A tryptophan on one helix of the target, an ABM domain-containing protein, marks the site addressed here, where lysines and arginines lie among nonpolar side chains. The binder is an antibody Fv with chains VH and VL, each numbered sequentially rather than by an antibody convention. Every structure and outcome below is a computed prediction, untested by experiment.

Target sequence: MFVRIVKMSFHPEKIEAFLFNFNEKKEFIRKSAGCRLLELYRDKTNPSIFFTYSYWDTEQDLENYRNSDLFKGVWAKTKVLFNDKPQAWSLDKLTSLP

Starting design: VH: QVQLVQSGAEVKKPGASVKVSCKASGYTFTDYMINWMRQAPGQGLEWMGWIWPGYSITTYADKFQGRVTFTLDTSISTAYMELSRLRSDDTAVYYCARDASDKDIVFIAFGIWGQGTLVTVSS VL: DVVMTQSPLSLPVTLGQPASISCRSSQSLLDFEGGNFLHWYLQKPGQSPQLLIYFASKRASGVPDRFSGSGSGTDFTLKISRVEAEDVGVYYCMQEEVFPWTFGQGTKLEIK

Computed backbone of the complex, before any changes:
């Protein structure tokens, strides 16, 4: 199991469209094979910056999701709203404290 | 039965404005973006911008910024493209198009096109 | 802007023979998340464009399986395994990765 983080930044006037699109699709994304967690975060200082934080069982599960029509449709509608290039990281969890 | 039906051909003088309509049917108008393209005679296709009816947000290609305006009448499921300060090189067939998807999963390609509207700009 | 360059611009083909159209982009169309945002359209004489292939290789609904797309990054190909009379028209590639969206110049396919 590993962590996927995606940073996104949006034009202020387009944030509402992003949130609507994400909210319509979030449960389908969460039900993707190998997805164990899906969270959306907003930066406290710059309200145009958002992060998705997700757990995946294997890198192949994430790759299968990224090649799916579900992801491609969601991403296509999301990327037209960006004001800056997105970034992503796939991370091993080194330490976890309850 | 998903359709986009555009207004008829128009002849305009340089300096005038034109407003092309695109009436949608067979789907929920507010759920899908409308893109506008044009094609000058004997030329290829050029993207002008898009509008998302559910949010009334627009993006215009830089070339048309300041001359083009996309508007809506959601009560009749109709999108409009208005191009101002017309020049002879604005003579083209203008198209509206919608995303290809008929399902909850949205494709981005232009799968549904209007029939086109010829706008002729001549003195 | 991303420049889309098609080759050839004119493609005379004998009925029943294969055809191949190249499309090259000035920048990679491989999305941050791994998809190729490259689409193919056919504009038949006197008609609006119609979608043939999306995401470089996926056939749109109702498109015959003699049409196939391939490629990644900057180099893409549309293939017709056996050209039929109804395939006549102008073929356009289009990119949806980098604003503004841009089309290739078109490839006119005609029966010789």
């Amino acid at each position: 199991m590993f962590v996927r983080i995606v940073k996104m930044s949006f034009h202020p006037e387009k944030i509402e469209a992003f949130l609507f699109n994400f909210n319509e699709k979030k449960e389908f994304i969460r039900k993707s094979a190998g997805c164990r967690l899906l969270e959306l975060y907003r930066d406290k200082t710059n309200p145009s910056i958002f992060f998705t934080y997700s757990y995946w069982d294997t890198e192949q599960d994430l790759e299968n999701y990224r090649n799916s029509d579900l992801f491609k449709g969601v991403w296509a509608k999301t990327k037209v709203l960006f004001n800056d290039k997105p970034q992503a990281w796939s991370l091993d969890k080194l330490t976890s404290l309850p | 039965q998903v359709q986009l039906v555009q207004s008829g051909a128009e002849v305009k003088k340089p300096g005038a404005s034109v407003k092309v309509s695109c009436k949608a049917s067979g789907y929920t108008f507010t759920d899908y973006m409308i893109n506008w393209m044009r094609q000058a005679p004997g030329q290829g296709l050029e993207w002008m911008g898009w509008i998302w009816p559910g949010y009334s947000i627009t993006t215009y290609a830089d070339k048309f910024q300041g001359r083009v305006t996309f508007t809506l009448d959601t009560s009749i499921s109709t999108a409009y493209m208005e191009l101002s300060r017309l020049r002879s090189d604005d003579t083209a067939v203008y198209y509206c198009a919608r995303d290809a998807s008929d399902k909850d999963i949205v494709f981005i390609a232009f799968g549904i096109w209007g029939q086109g509207t010829l706008v002729t700009v001549s003195s | 802007d991303v420049v889309m360059t098609q080759s050839p611009l004119s493609l005379p083909v004998t009925l029943g023979q294969p055809a191949s159209i190249s499309c090259r982009s000035s920048q990679s169309l491989l999305d941050f998340e791994g998809g190729n945002f490259l689409h193919w359209y056919l504009q038949k004489p006197g008609q609006s464009p119609q979608l043939l292939i999306y995401f470089a290789s996926k056939r749109a609904s109702g498109v015959p399986d003699r049409f196939s797309g391939s490629g990644s990054g900057t180099d893409f190909t549309l293939k017709i395994s056996r050209v039929e009379a109804e395939d006549v028209g102008v073929y356009y590639c289009m990119q949806e990765e980098v604003f503004p969206w841009t089309f290739g110049q078109g490839t006119k396919l005609e029966i010789k």

Binder residues always carry VH or VL, and residues without a chain name, such as that tryptophan, Trp75, belong to the target. Each step alters the parent sequence, meaning the best design so far, and is compared with it.

## Step 1: VH 108 and VL 32

True or false: changing VH Ile108 to Pro and VL Phe32 to Val weakens predicted binding.

Result: False; it tightens, and both changes enter the parent sequence. In CDR-H3, the proline rests against Ala76 as the isoleucine does. In CDR-L1, the smaller valine keeps the phenylalanine's partners, Trp75, Pro86, Gln87 and Ala88. These unchanged contacts do not explain the gain, and neither change can be credited alone.

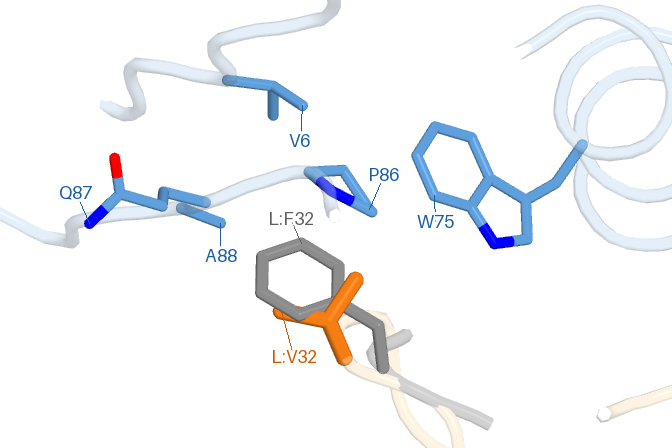
VL Phe32 to Val beside Trp75, Pro86, Gln87 and Ala88, with the old side chain gray, the new one orange and target residues blue. In every panel, a dashed line is a polar contact in that particular model; the text counts only contacts that most of the models share.

## Step 2: VH 32 and VL 33

With VH Tyr32 to Ile and VL Glu33 to Lys, does the binder hold the target more tightly?

Result: Seemingly not; its predicted grip loosens greatly, and the parent sequence stays. VL Glu33 in CDR-L1 forms salt bridges with Arg4 and Arg66 and lies against Phe71 and Trp75, whereas VH Tyr32 has no steady contact. The variant cannot be placed reliably, plausibly because lysine brings a positive charge to those arginines.

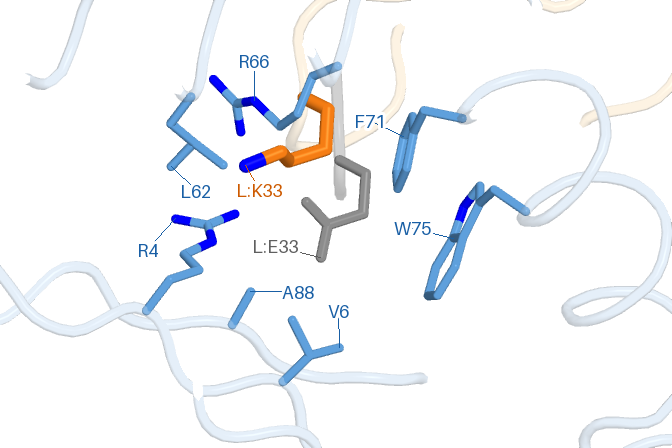
VL Glu33 to Lys, overlaid on the parent's pose near Arg4, Arg66, Phe71 and Trp75.

## Step 3: VH 55 and VH 107

After VH Tyr55 to Ile and VH Phe107 to Asn, does predicted binding go down?

Result: Yes, it goes down, so neither change is kept. VH Ile55 in CDR-H2 still meets Ala17 and Phe20, though it may cover them less well than an aromatic ring. VH Asn107 gives up a glancing contact with Asp69. Elsewhere, VH Ile57 reaches Ala17 while VH Pro108 leaves Ala76.

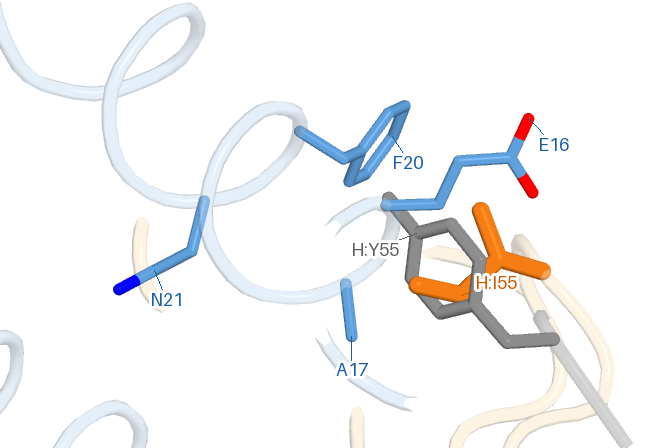
VH Tyr55 to Ile beside Ala17, Phe20 and Asn21.

## Step 4: VL 33 and VL 34

Does binding survive VL Glu33 to Asp and VL Gly34 to Tyr intact?

Result: No, it is predicted to weaken sharply, and both changes are dropped. No dependable bound structure emerges. Aspartate keeps the charge but may be too short to bridge Arg4 and Arg66. Alternatively, a bulky ring replacing VL Gly34, which has no steady target contact, may distort CDR-L1.

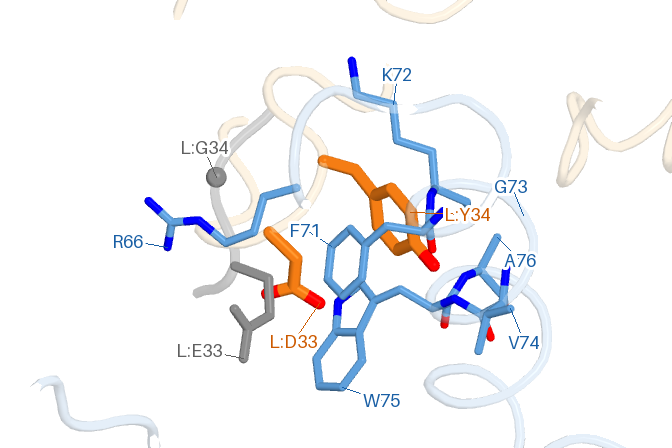
VL Glu33 to Asp and VL Gly34 to Tyr, overlaid on the parent's pose near Arg66, Phe71, Lys72 and Trp75.

## Step 5: VH 106 and VL 37

True or false: with VH Val106 to Gly and VL Phe37 to Arg, the variant binds less tightly than the parent sequence.

Result: True, far less tightly by prediction, and it is discarded. VH Val106 only grazes Gly73 and Lys77, while VL Phe37 lies against Trp75 and Lys79. Arginine there would put a positive charge beside a lysine, and glycine could loosen CDR-H3, but the variant's placement is too uncertain to tell.

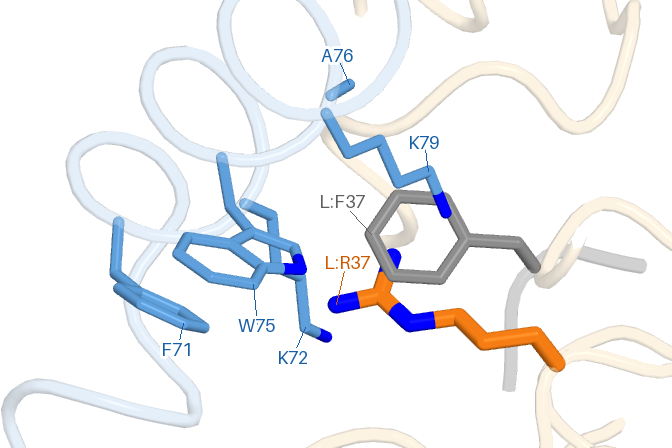
VL Phe37 to Arg beside Lys72, Trp75, Ala76 and Lys79.

## Step 6: VH 52 and VL 31

Do VH Trp52 to Tyr and VL Asp31 to Met give a firmer hold?

Result: Seemingly not; the modelled grip is much looser, and the parent sequence stands. VH Trp52 in CDR-H2 covers Lys77 and Leu81, and VL Asp31 in CDR-L1 hydrogen-bonds to Trp75. Tyrosine offers less surface and methionine is a poor hydrogen-bond partner, so either could explain why no convincing complex forms in the prediction.

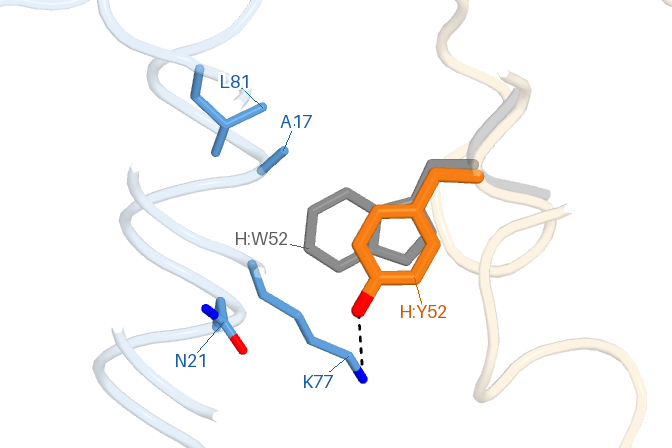
VH Trp52 to Tyr beside Ala17, Asn21, Lys77 and Leu81.

## Step 7: VL 32 and VL 97

Does expected binding fall after VL Val32 to Ile and VL Glu97 to Gln?

Result: Yes, steeply, and the pair is set aside. Neutral glutamine cannot reproduce the salt bridge from VL Glu97 in CDR-L3 to Lys79. Isoleucine might also fit awkwardly against Trp75 and Pro86 through Ala88, although the larger phenylalanine fits there at the start. Without a trustworthy structure, the cause stays open.

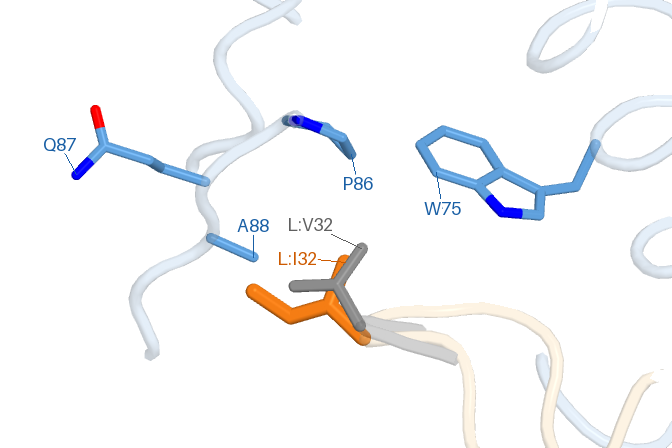
VL Val32 to Ile beside Trp75, Pro86, Gln87 and Ala88.

## Step 8: VH 52 and VH 107

Does binding come through VH Trp52 to Tyr and VH Phe107 to Gly intact?

Result: No, computed binding weakens greatly, and neither change is retained. The bound arrangement is again uncertain. VH Phe107 only brushes Asp69, so suspicion falls on reduced packing against Lys77 and Leu81, as in step 6. However, the tyrosine is not tested alone, and glycine may unsettle CDR-H3.

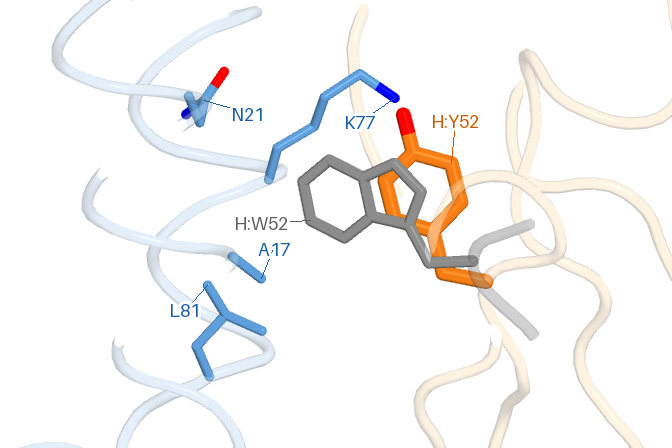
VH Trp52 to Tyr, with Lys77 and Leu81 among its target neighbours.

## Step 9: VL 99

True or false: VL Phe99 to Tyr lowers predicted affinity.

Result: False; it rises greatly, and the change joins the parent sequence. Phenylalanine at this CDR-L3 position has no lasting target contact, but tyrosine hydrogen-bonds to the backbone of Val80, and VH Pro108 now also rests on that valine. The only chemical difference is a hydroxyl, which probably anchors the loop to the target helix.

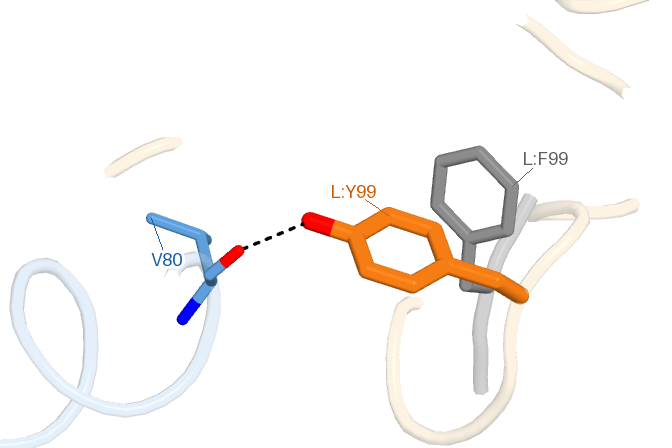
VL Phe99 to Tyr beside Val80.

## Step 10: VH 55 and VH 108

Is the target held more tightly with VH Tyr55 to Asp and VH Pro108 to Ala?

Result: Seemingly not; the predicted hold slackens severely, and both are dropped. In the parent sequence, VH Tyr55 lies on Ala17 and Phe20 and hydrogen-bonds to Asn21, while VH Pro108 meets Ala76 and Val80. The variant has no reliable placement. A short, charged aspartate probably suits the nonpolar patch poorly, and alanine lacks proline's rigidity.

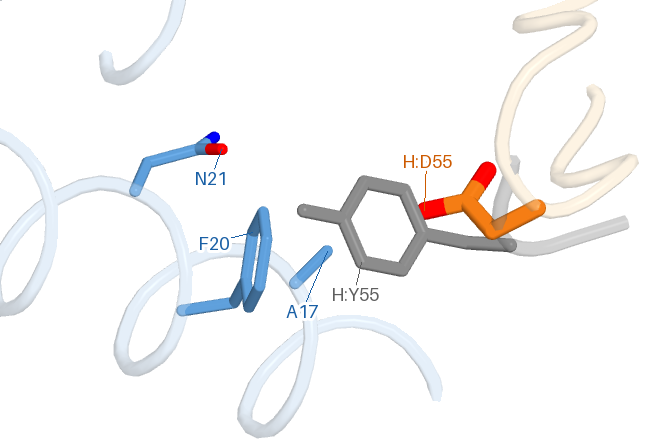
VH Tyr55 to Asp beside Ala17, Phe20 and Asn21.

## Step 11: VL 31 and VL 99

After VL Asp31 to Asn and VL Tyr99 to Trp, does modelled binding decline?

Result: Yes, by a wide margin, so the parent sequence stays. VL Asn31 merely skims Trp75, without the hydrogen bond, and VL Trp99 loses the bond to Val80. VH Thr58 also releases Lys14, and VH Pro108 leaves Val80. New contacts from VH Asp31 to Lys77 and VL Phe37 to Lys72 apparently fail to compensate.

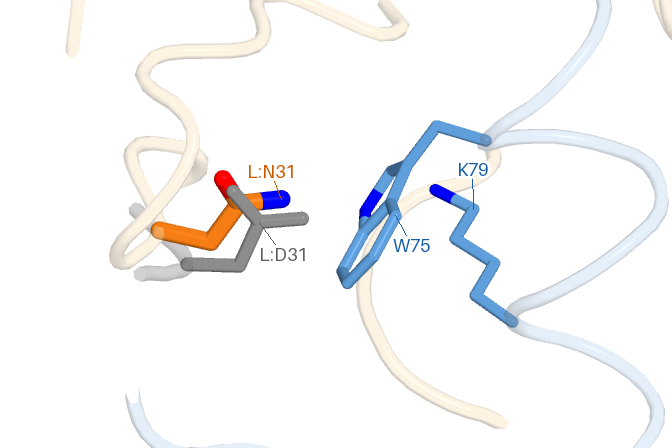
VL Asp31 to Asn beside Trp75 and Lys79.

## Step 12: VL 31

Does binding withstand VL Asp31 to Phe?

Result: No, it is predicted to weaken drastically, and the change is rejected. The variant cannot be positioned with confidence, but phenylalanine cannot make aspartate's hydrogen bond to Trp75 and may crowd it. This lone change shows that the position matters, suggesting that it also contributes to the losses in steps 6 and 11.

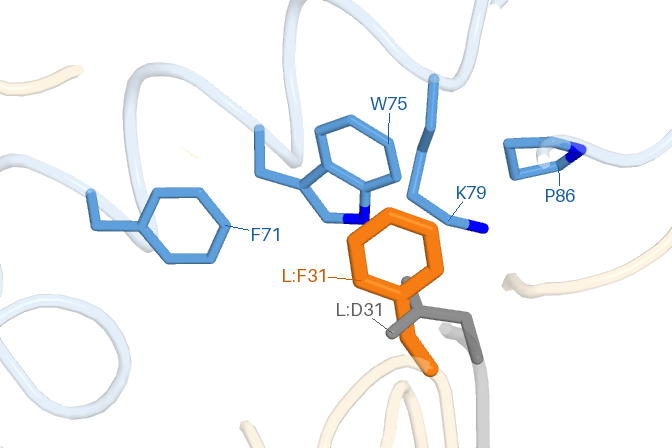
VL Asp31 to Phe, overlaid on the parent's pose near Phe71, Trp75, Lys79 and Pro86.

## Step 13: VH 32 and VH 57

True or false: VH Tyr32 to Ile with VH Ile57 to Leu gives looser binding.

Result: True, predicted binding is looser, and neither is kept. VH position 32 in CDR-H1 has no steady contact either way. VH Leu57 in CDR-H2 keeps Lys14 and adds Glu13, but the backbone hydrogen bond between VH Thr58 and Lys14 disappears, as does the contact of VH Pro108 with Val80. The loops may have shifted.

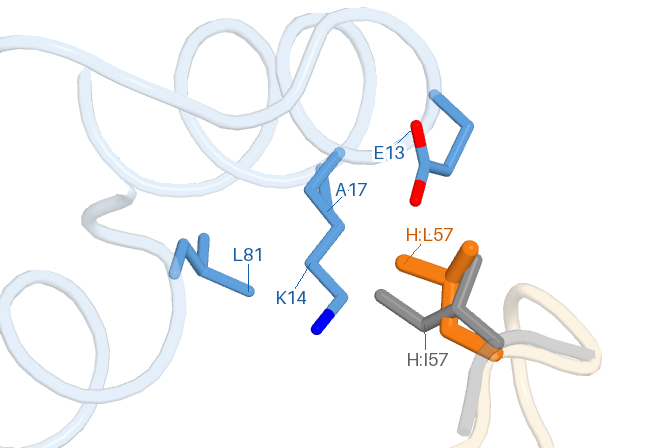
VH Ile57 to Leu beside Glu13, Lys14, Ala17 and Leu81.

## Step 14: VH 105 and VL 55

Do VH Ile105 to Tyr and VL Phe55 to Tyr tighten the hold on the target?

Result: Seemingly not; the computed grip stays similar, and the parent sequence is unchanged. VH Tyr105 in CDR-H3 keeps Asp69 and adds Leu70. VL Tyr55 in CDR-L2 still lies against Lys72 and now hydrogen-bonds to its backbone. VH Pro108 loses Val80, however, which may offset these additions.

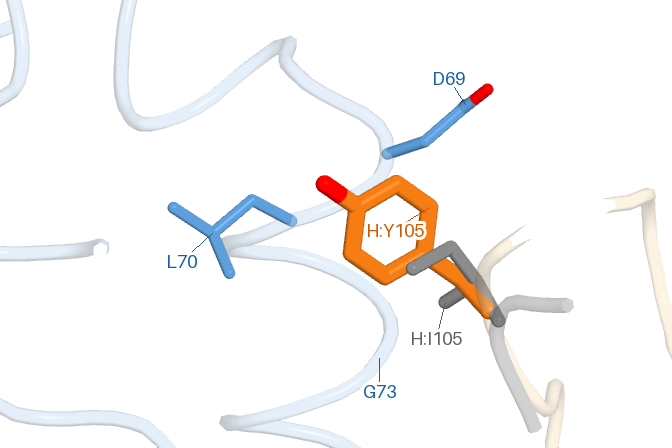
VH Ile105 to Tyr beside Asp69, Leu70 and Gly73.

## Step 15: VL 35 and VL 96

Following VL Gly35 to Leu and VL Glu96 to Trp, does predicted binding go down?

Result: No, it goes up instead, and both changes are carried forward. VL Leu35 in CDR-L1 reaches Phe71 and Lys72, where glycine has no steady contact. VL Trp96 in CDR-L3 keeps the backbone hydrogen bond to Lys79 and adds packing against Ala76 and Lys79. VL Glu97 gains a backbone bond to Lys79, while VL Phe37 loses Trp75 and Ala76. Extra nonpolar coverage of the helix probably helps, though each change's share is unknown.

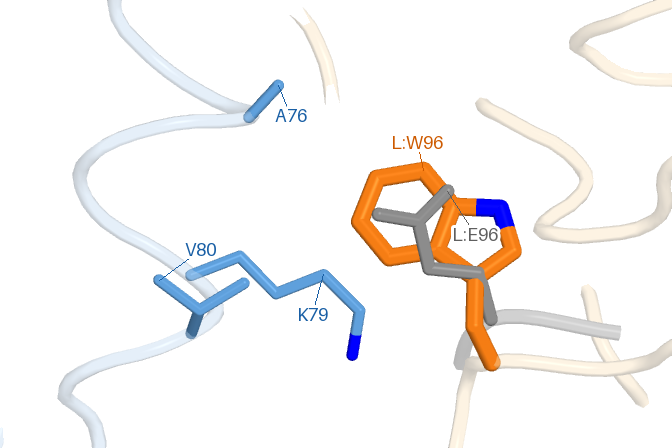
VL Glu96 to Trp beside Ala76, Lys79 and Val80.

## Step 16: VH 52 and VL 33

Does binding remain intact with VH Trp52 to Pro and VL Glu33 to Arg?

Result: No, expected binding is far weaker, and the variant is discarded. No credible bound pose is found. Proline removes the broad ring covering Lys77 and Leu81 and may bend CDR-H2. Arginine would face Arg4 and Arg66 with a like charge, echoing step 2.

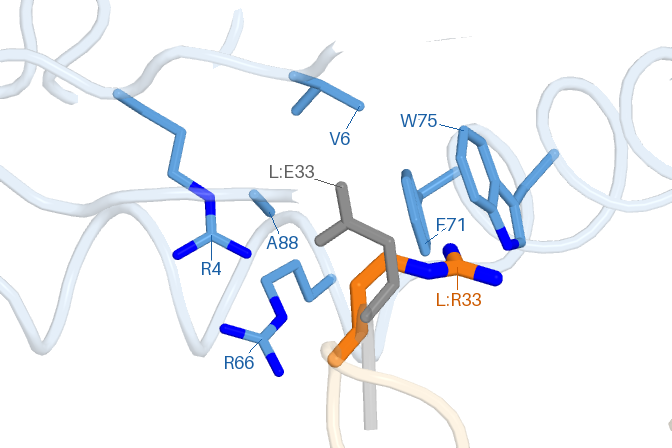
VL Glu33 to Arg, overlaid on the parent's pose near Arg4, Arg66, Phe71 and Trp75.

## Step 17: VL 31 and VL 32

True or false: VL Asp31 to Glu with VL Val32 to Phe reduces predicted affinity.

Result: True, and greatly, so neither is adopted. VL Glu31 still hydrogen-bonds to Trp75. VL Phe32 keeps Pro86, Gln87 and Ala88 and adds Trp75, but loses valine's backbone hydrogen bond to Arg4, while VL Trp96 gains Val80. Larger neighbouring side chains may strain CDR-L1, but the contacts hardly explain so large a drop.

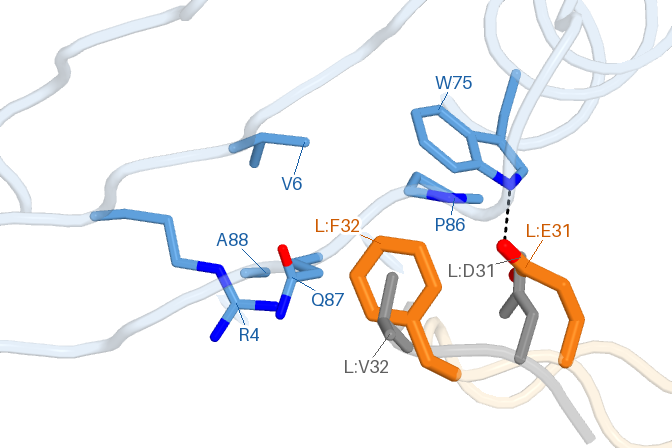
VL Asp31 to Glu and VL Val32 to Phe beside Arg4, Trp75, Pro86, Gln87 and Ala88.

## What the target asks of a binder

The best design overall comes from step 15 and is predicted to bind far better than the start. It carries VH Ile108 to Pro, VL Phe32 to Val, VL Gly35 to Leu, VL Glu96 to Trp and VL Phe99 to Tyr.

Final design: VH: QVQLVQSGAEVKKPGASVKVSCKASGYTFTDYMINWMRQAPGQGLEWMGWIWPGYSITTYADKFQGRVTFTLDTSISTAYMELSRLRSDDTAVYYCARDASDKDIVFPAFGIWGQGTLVTVSS VL: DVVMTQSPLSLPVTLGQPASISCRSSQSLLDVEGLNFLHWYLQKPGQSPQLLIYFASKRASGVPDRFSGSGSGTDFTLKISRVEAEDVGVYYCMQWEVYPWTFGQGTKLEIK

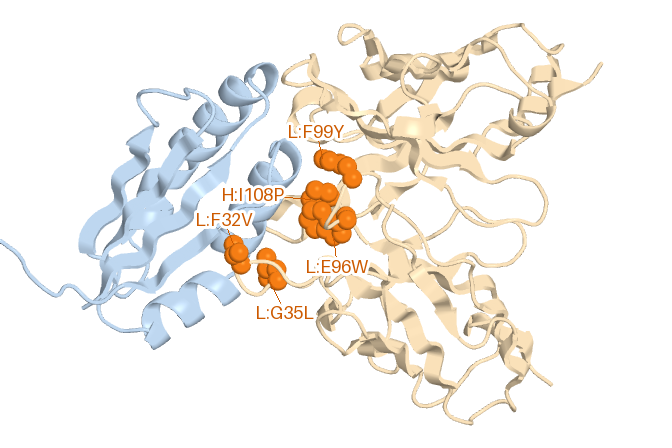
The whole final complex, with the target pale blue, the binder pale orange and side chains that differ from the start as orange spheres.

The predictions favor precisely placed polar groups. The clearest cases, each backed by a single change, are VL Asp31 bonding to Trp75 and VL Tyr99 bonding to the Val80 backbone. Paired changes also point to glutamates facing the target's positive charges: VL Glu33 at Arg4 and Arg66, and VL Glu97 at Lys79.

Around these, the predictions favor nonpolar cover: VL Leu35 at Phe71 and Lys72, VL Trp96 at Ala76 and Lys79, and compact VL Val32 and VH Pro108. In CDR-H2 they prefer aromatic rings, with VH Trp52 on Lys77 and Leu81 and VH Tyr55 on Ala17 and Phe20.

They argue against positive charges at VL positions 33 and 37, smaller residues in place of those CDR-H2 rings, and even conservative replacements of the acids at VL positions 31, 33 and 97, although most of this evidence comes from changes made in pairs.